The target is a bacterial YtkA-like domain-containing protein.

Target sequence: MKKLAALFLVSVLGVMGLNAWEQTLKANDLEVKIKSVGNPIKGDNTFILSPTLKGKALEKAIVRVQFMMPEMPGMPAMKEMAQVSEKNGLYEAKTNLSMNGTWQVRVDIKSKEGQVYRAKTSLDL

Starting nanobody binder, numbered sequentially along the chain: QVQLQESGGGLVQAGGSLRVSCAASGRTDKHYVLAWFRQAPGKEREFLAAMFWAGDTYYGDSVRGRFTISRDYAKNSVDLQLDGLRPEDTAVYYCAAIKLSFTGDSASYTIYWGQGTQVTVSS

Predicted complex (target, then binder):
């Protein structure tokens, strides 16, 4: 039986951090805090995701984080799927970002009960 | 919005070099990619090279190694050095500003074109 895919509205509250990037994303009752470890750079980056459902950490979820620059005339799209690992409802996402510029960040979360959540934001390097 | 003005075109002999320049009025920032294209008579507009805000570059296959893109942040200009010119490089050379935007579930772009500058390479 196919799970019902849910389309969600995304609210991005920009954080003007002195040394780090941080976003709070919402999808229905799910809230995802995502923050960089250090300032985001061209190269290797680590992000920590903290998804909560009604204030409780979302453990044992499948979390996917994709960074994308779109295809432009003569220039192919760039997509980076982060390597994600979990420890007690915190999700560490690691990826290499190959260029400076604006990346679209997509966060897909499937709970252990099968509910799907999608959120997105942007990251400027 | 953003306006682009190319200069530096002209007539040059095969094997020669030429620098074309693109001055942008208005602010270009991390949401813009500045690029050079060309269009030879009877052909489609061809991508040559792009300059991203922080200096990253991307080159089209046909010109890699012969053309060099550079940027002057103080003058908000992007130049294309054309080396090893051949008669088949004869074209109108266009500067473009490509603005990225992210809306809904997709990313998109808008292209702002300059007027073009003619480069003619004689045998």
């Amino acid at each position: 039986m196919k799970k019902l895919a849910a389309l969600f509205l995304v609210s991005v509250l920009g954080v003007m951090g002195l040394n780090a990037w941080e976003q709070t994303l919402k999808a229905n009752d799910l809230e995802v805090k995502i923050k960089s470890v250090g300032n985001p750079i061209k190269g290797d980056n680590t992000f920590i995701l903290s998804p909560t459902l009604k204030g409780k950490a979302l453990e044992k979820a499948i979390v996917r984080v994709q960074f994308m620059m779109p295809e432009m005339p003569g220039m192919p799209a760039m997509k980076e799927m982060a390597q994600v690992s979990e420890k007690n409802g915190l999700y560490e996402a690691k990826t290499n970002l190959s260029m400076n510029g604006t990346w679209q960040v997509r966060v897909d979360i499937k709970s252990k009960e099968g509910q799907v959540y999608r959120a997105k934001t942007s990251l400027d390097l | 919005q953003v306006q682009l003005q190319e200069s530096g075109g002209g007539l040059v002999q095969a094997g020669g070099s030429l620098r074309v320049s693109c001055a942008a009025s208005g602010r270009t920032d991390k949401h813009y990619v500045l690029a050079w294209f060309r269009q030879a008579p009877g052909k489609e507009r061809e991508f040559l090279a792009a300059m991203f805000w922080a200096g990253d570059t991307y080159y089209g296959d046909s010109v890699r190694g012969r053309f060099t893109i550079s940027r002057d942040y103080a003058k908000n200009s992007v130049d294309l050095q054309l080396d090893g010119l051949r008669p088949e490089d004869t074209a109108v050379y266009y500067c473009a500003a490509i603005k990225l935007s992210f809306t809904g579930d997709s990313a998109s772009y808008t292209i702002y074109w300059g007027q073009g500058t003619q480069v003619t390479v004689s045998s």

Every structure and effect described here comes from computational prediction of the interface, not from measurement.

## Step 1: Gly104 and Ala107

What do Gly104Asn and Ala107Trp do in the binder's CDR3 loop?

The ranking stays about the same, so the starting design remains the parent sequence, the best so far on which mutations are made. Trp107 keeps alanine's contact with target Pro70 and adds target Thr102 and Gln104. Losses, including Gly104's backbone hydrogen bond to target Lys120, may offset that gain.

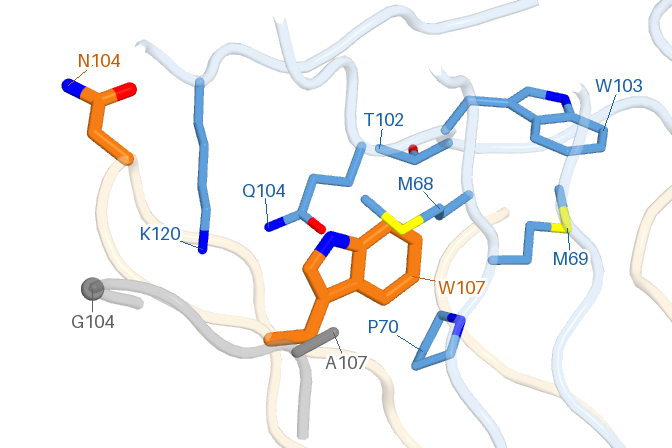
Ala107Trp and Gly104Asn near target Pro70, Thr102, Gln104 and Lys120, with old side chains gray, new ones orange and target residues blue. The close-ups each come from a single predicted structure, whose polar contacts are dashed; a bond that most other predictions lack is treated as absent in the text.

## Step 2: Tyr58 and Leu100

How do Tyr58Met in CDR2 and Leu100Val in CDR3 fare?

They rank about level with the parent sequence, which is retained. Position 58 keeps target Met75 and trades Pro76 for Met99, while position 100 keeps target Met72 and adds Pro70. One set of hydrophobic contacts seems to substitute for another.

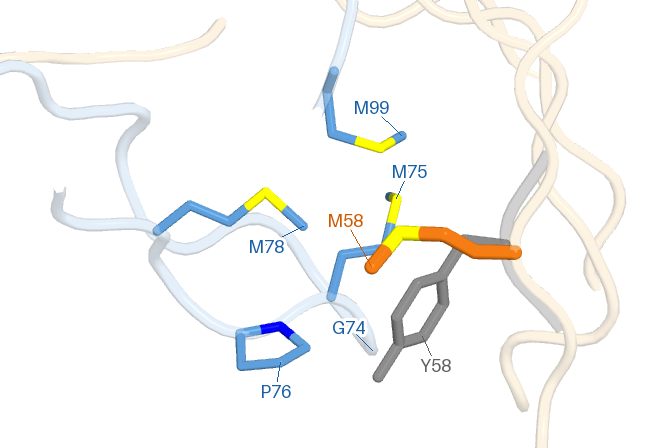
Tyr58Met beside target Met75, Pro76 and Met99.

## Step 3: Asp56 and Tyr109

What follows from Asp56Asn in CDR2 with Tyr109Ile in CDR3?

The design ranks lower. In the parent sequence, Asp56 forms a salt bridge with target Lys42 and hydrogen bonds with target Asn100, while Tyr109 lies against target Met72 and Pro73. The variant cannot be placed reliably, so its contacts are unknown.

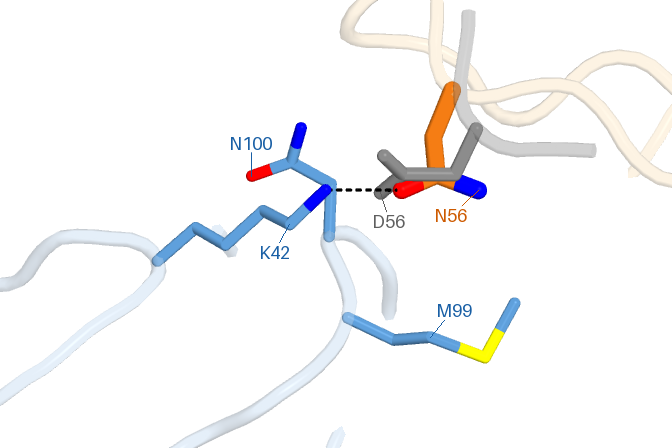
Asp56Asn near target Lys42, Met99 and Asn100.

## Step 4: Ala54 and Ile111

Do Ala54Leu in CDR2 and Ile111Leu in CDR3 alter the ranking?

It hardly moves, and neither is kept. Position 54 still touches target Asn100 and position 111 target Pro73, so the leucines find no new partners.

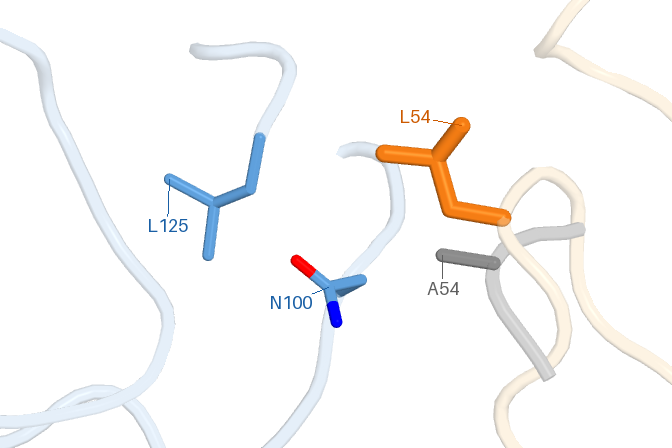
Ala54Leu with target Asn100 and Leu125.

## Step 5: Lys30 and Phe52

What happens with Lys30Ser in CDR1 and Phe52Ile in CDR2?

The pair is predicted to destabilize the complex greatly. Serine cannot reproduce Lys30's salt bridge to target Asp124, and isoleucine lacks the ring that sits among target Met72, Met75 and Met99. Either loss could matter, and no dependable structure emerges.

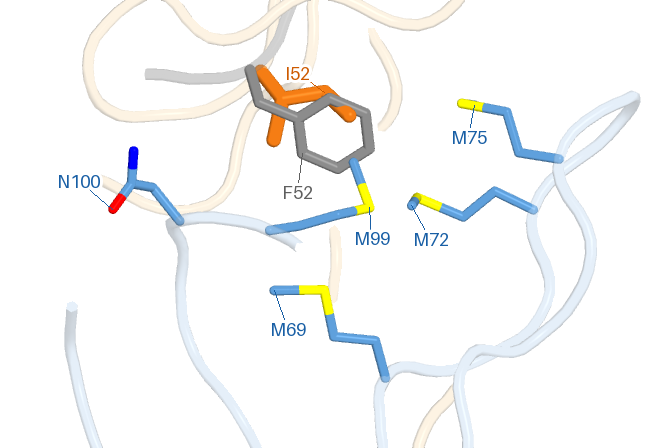
Phe52Ile among target Met69, Met72, Met75 and Met99.

## Step 6: Ala50 and Tyr109

How does the binder respond to Ala50Val in CDR2 plus Tyr109Met?

The modelled interface deteriorates sharply, leaving the binder's placement uncertain. Ala50 rests against target Met75, where a branched valine might crowd it. Methionine, meanwhile, lacks the flat face that Tyr109 offers target Met72 and Pro73.

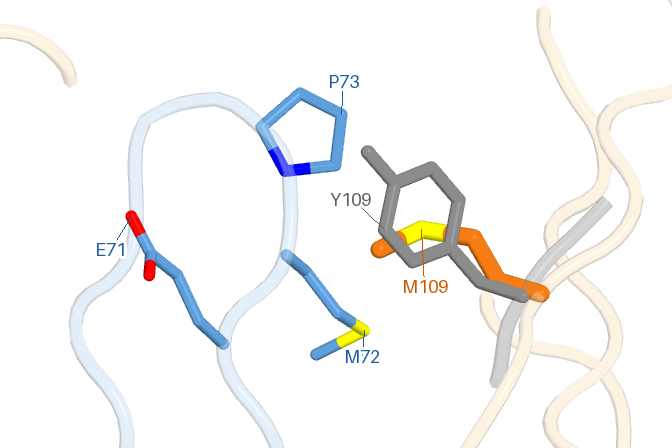
Tyr109Met beside target Glu71, Met72 and Pro73.

## Step 7: Phe52 and Ile111

Where do Phe52His and Ile111Val leave the design?

It ranks lower, without a trustworthy arrangement to inspect. Histidine is more polar than phenylalanine and may suit the target's methionines less well, while valine shortens the side chain that meets target Pro73.

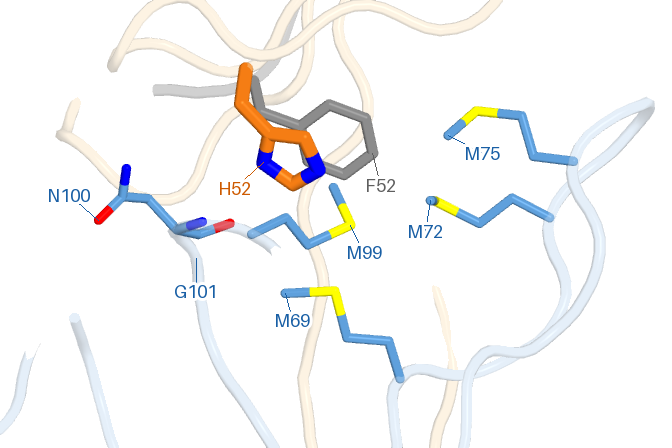
Phe52His near target Met72, Met75 and Met99.

## Step 8: Thr103 and Tyr109

What is the effect of Thr103Trp and Tyr109Ala in CDR3?

Together they are predicted to destabilize the complex, and its geometry is unresolved. Thr103 has no lasting target contact to lose, whereas alanine removes the ring against target Met72 and Pro73. Every Tyr109 replacement so far accompanies a decline, suggesting that the ring matters, though none is tested alone.

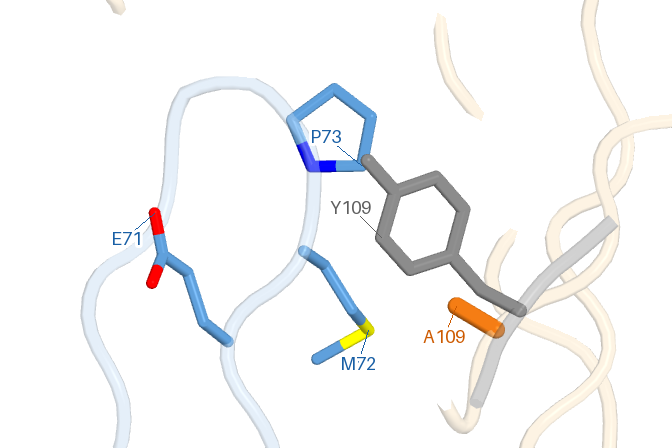
Tyr109Ala with target Glu71, Met72 and Pro73.

## Step 9: Asp56 and Leu100

What if Asp56Asn is paired with Leu100Glu?

The variant ranks far lower. Asparagine removes the charge facing target Lys42, and glutamate puts a charge where leucine meets hydrophobic target Met72. Both are plausible costs, but the new contacts are too uncertain to read.

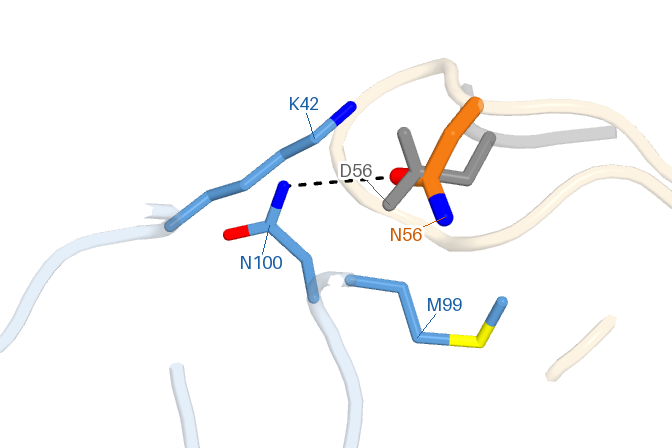
Asp56Asn alongside target Lys42, Met99 and Asn100.

## Step 10: Asp56

What does Asp56Asn do by itself?

The modelled interface deteriorates, with no reliable placement. Asparagine is nearly the same size but neutral, which points to the salt bridge with target Lys42 as important. The steeper fall in step 9 suggests that Leu100Glu adds its own penalty.

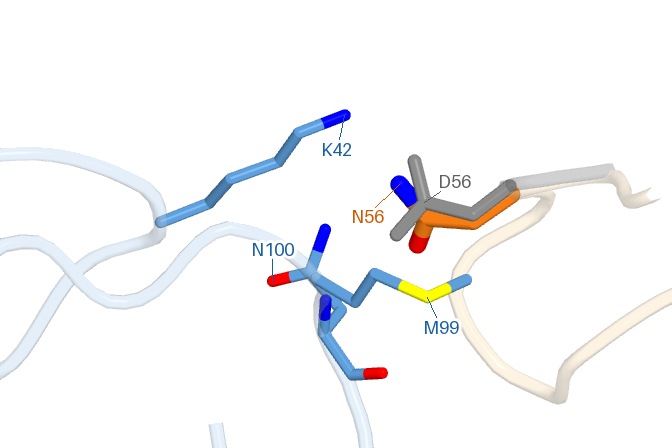
Asp56Asn, overlaid on the earlier design's pose, near target Lys42, Met99 and Asn100.

## Step 11: Phe102

How does Phe102Trp in CDR3 compare with the parent sequence?

It is predicted to stabilize the complex and is carried forward. Phenylalanine touches target Pro70, Thr102 and Gln104, whereas tryptophan spans target Met68, Gln104, Val105 and Lys120. The larger ring may seat the loop better, since the backbone of binder Ser101 gains a hydrogen bond to target Gln104. Binder Phe52 also reaches target Met69, though binder Val33 loses target Met72.

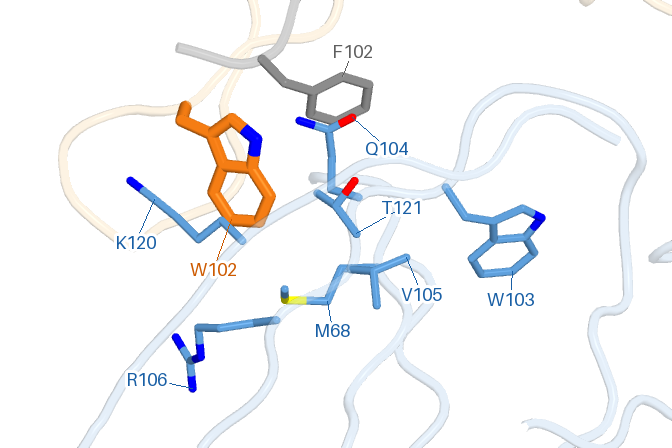
Phe102Trp among target Met68, Gln104, Val105 and Lys120.

## Step 12: Asp56 and Ser108

What do Asp56Arg and the CDR3 mutation Ser108Leu do to this new parent sequence?

The result ranks far lower and has no dependable structure. Ser108 only grazes target Pro70, while arginine reverses the charge facing target Lys42. Repulsion there is a likely cause, although leucine may contribute.

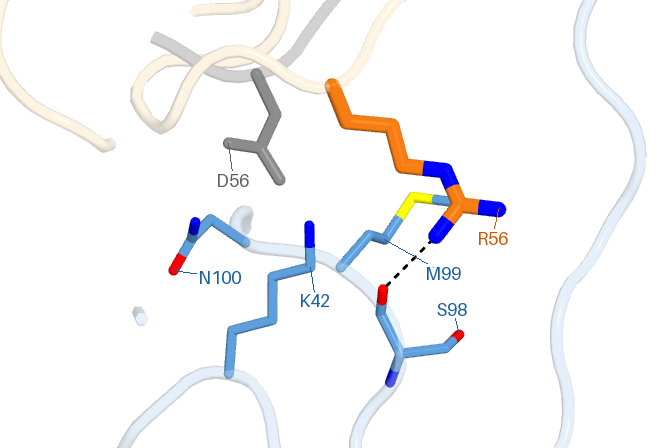
Asp56Arg near target Lys42, Met99 and Asn100.

## Step 13: Leu100 and Asp105

How do Leu100Arg and Asp105Glu play out in CDR3?

The modelled interface deteriorates. Arg100 keeps target Pro70 and Met72 but loses Thr102. Glu105 makes a backbone hydrogen bond to target Lys120 but lacks aspartate's salt bridges to target Arg118 and Lys120, so keeping the negative charge may not be enough.

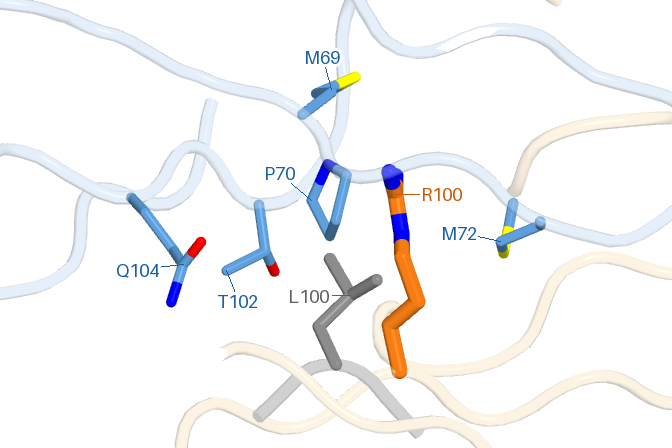
Leu100Arg beside target Pro70, Met72 and Thr102.

## Step 14: Asp56 and Ala107

What comes of combining Asp56Asn with Ala107Gly?

This step is predicted to destabilize the complex. Asn56 touches target Met99 and Asn100 without aspartate's salt bridge or hydrogen bonds, consistent with step 10. Lacking alanine's methyl group, Gly107 merely brushes target Pro70 and Gln104.

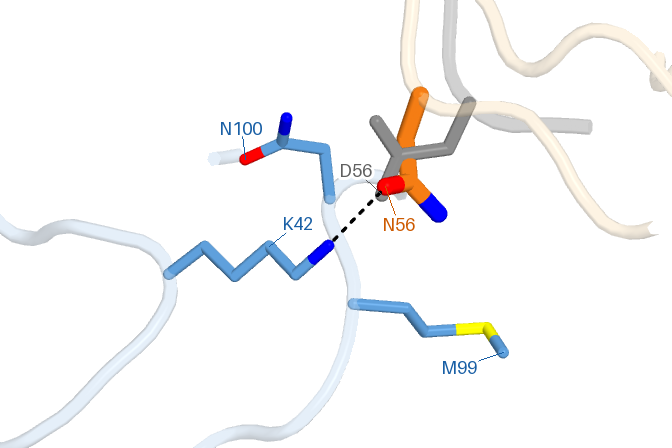
Asp56Asn with target Lys42, Met99 and Asn100.

## Step 15: Lys30 and Trp53

Where does Lys30Ser with Trp53Tyr in CDR2 rank?

It ranks higher, and both mutations join the parent sequence. Unlike in step 5, Lys30 has no steady target contact to give up, and serine makes none. Position 53 shifts from target Gly101 to Leu125, and binder His31 gains a hydrogen bond to target Asp124. The loops may settle more favorably, but neither mutation can be credited alone.

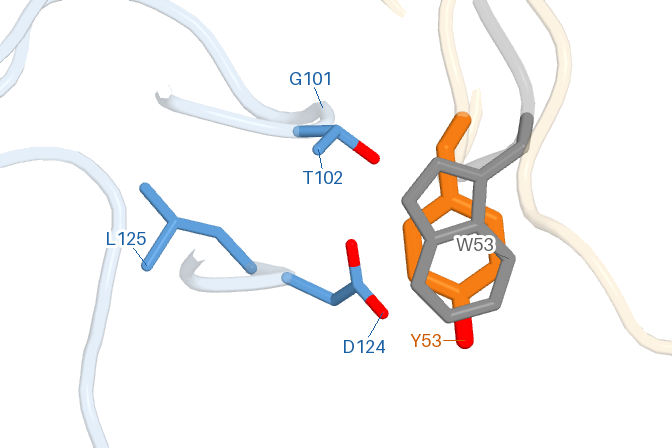
Trp53Tyr near target Gly101, Asp124 and Leu125.

## Step 16: His31 and Tyr32

What changes with His31Ser and Tyr32Trp in CDR1?

The modelled interface improves greatly, and both are kept. Position 31 trades its hydrogen bond with target Asp124 for one from its backbone to target Thr102, which binder Ser30 now also bonds, backbone to backbone. The smaller serine may let the loop approach more closely. Neither residue at position 32 holds a target contact, so any contribution there is probably indirect.

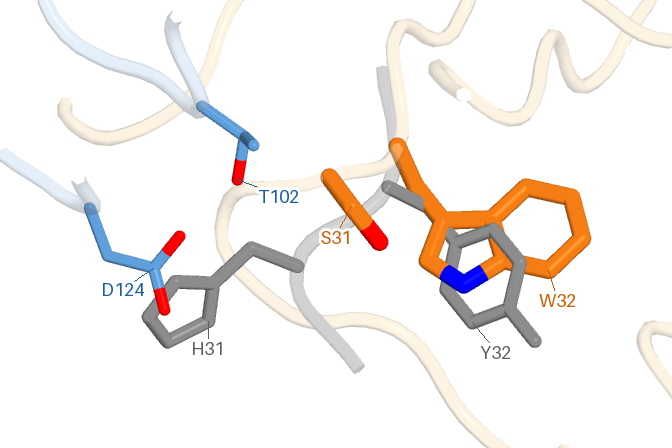
His31Ser and Tyr32Trp with target Thr102 and Asp124.

## Step 17: Asp105 and Ser108

How do Asp105Leu and Ser108Thr affect the design?

It ranks lower, so the parent sequence stands. Leu105 lies against target Arg118 and Lys120 but cannot form aspartate's salt bridges, the likely cost. Thr108, like serine, only skims target Pro70.

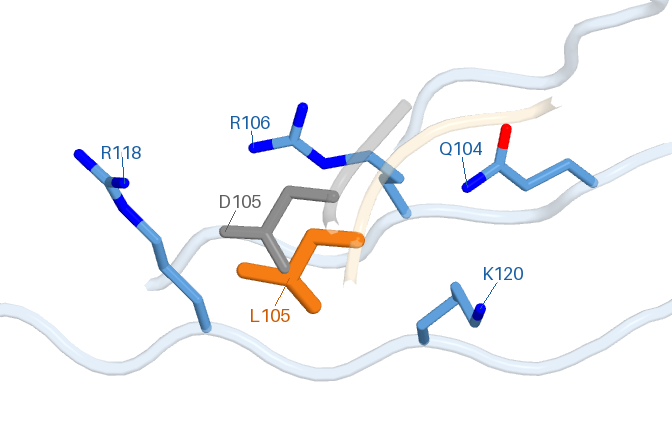
Asp105Leu near target Arg106, Arg118 and Lys120.

## The resulting design

Which design ranks highest overall?

The one from step 16 ranks far above the start, carrying Lys30Ser, His31Ser, Tyr32Trp, Trp53Tyr and Phe102Trp. Its interface is confidently predicted, though actual binding is untested.

Final sequence: QVQLQESGGGLVQAGGSLRVSCAASGRTDSSWVLAWFRQAPGKEREFLAAMFYAGDTYYGDSVRGRFTISRDYAKNSVDLQLDGLRPEDTAVYYCAAIKLSWTGDSASYTIYWGQGTQVTVSS

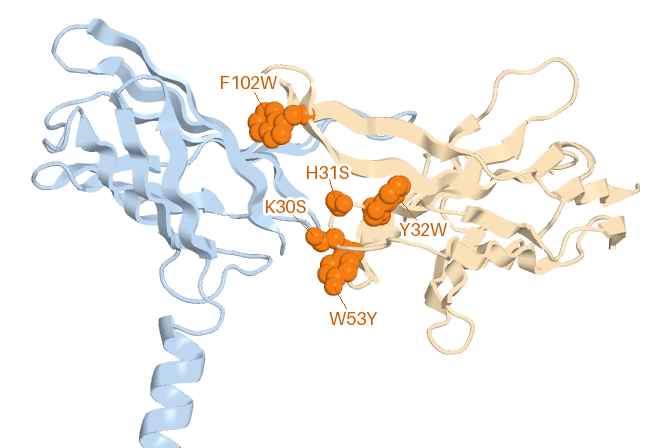
The whole final complex, with the target pale blue, the binder pale orange and side chains that differ from the start as orange spheres.

What does this target want from a binder?

The predictions favor hydrophobic cover for the target's methionine- and proline-rich stretch from Met68 to Pro76. The binder supplies aromatic rings at Phe52 and Tyr109, a nonpolar side chain at 100 and a small Ala50, although those preferences rest on paired mutations. Single mutations support tryptophan at binder position 102, against the target's strands, and aspartate at 56, facing target Lys42 and Asn100.

Around this core, the predictions favor binder Asp105 beside target Arg118 and Lys120, and serines at 30 and 31, alongside Trp32, with backbone hydrogen bonds to target Thr102. They argue against neutralizing either aspartate, reversing the charge at 56, placing a charge at 100, or swapping the rings at 52 and 109 for smaller or nonaromatic side chains.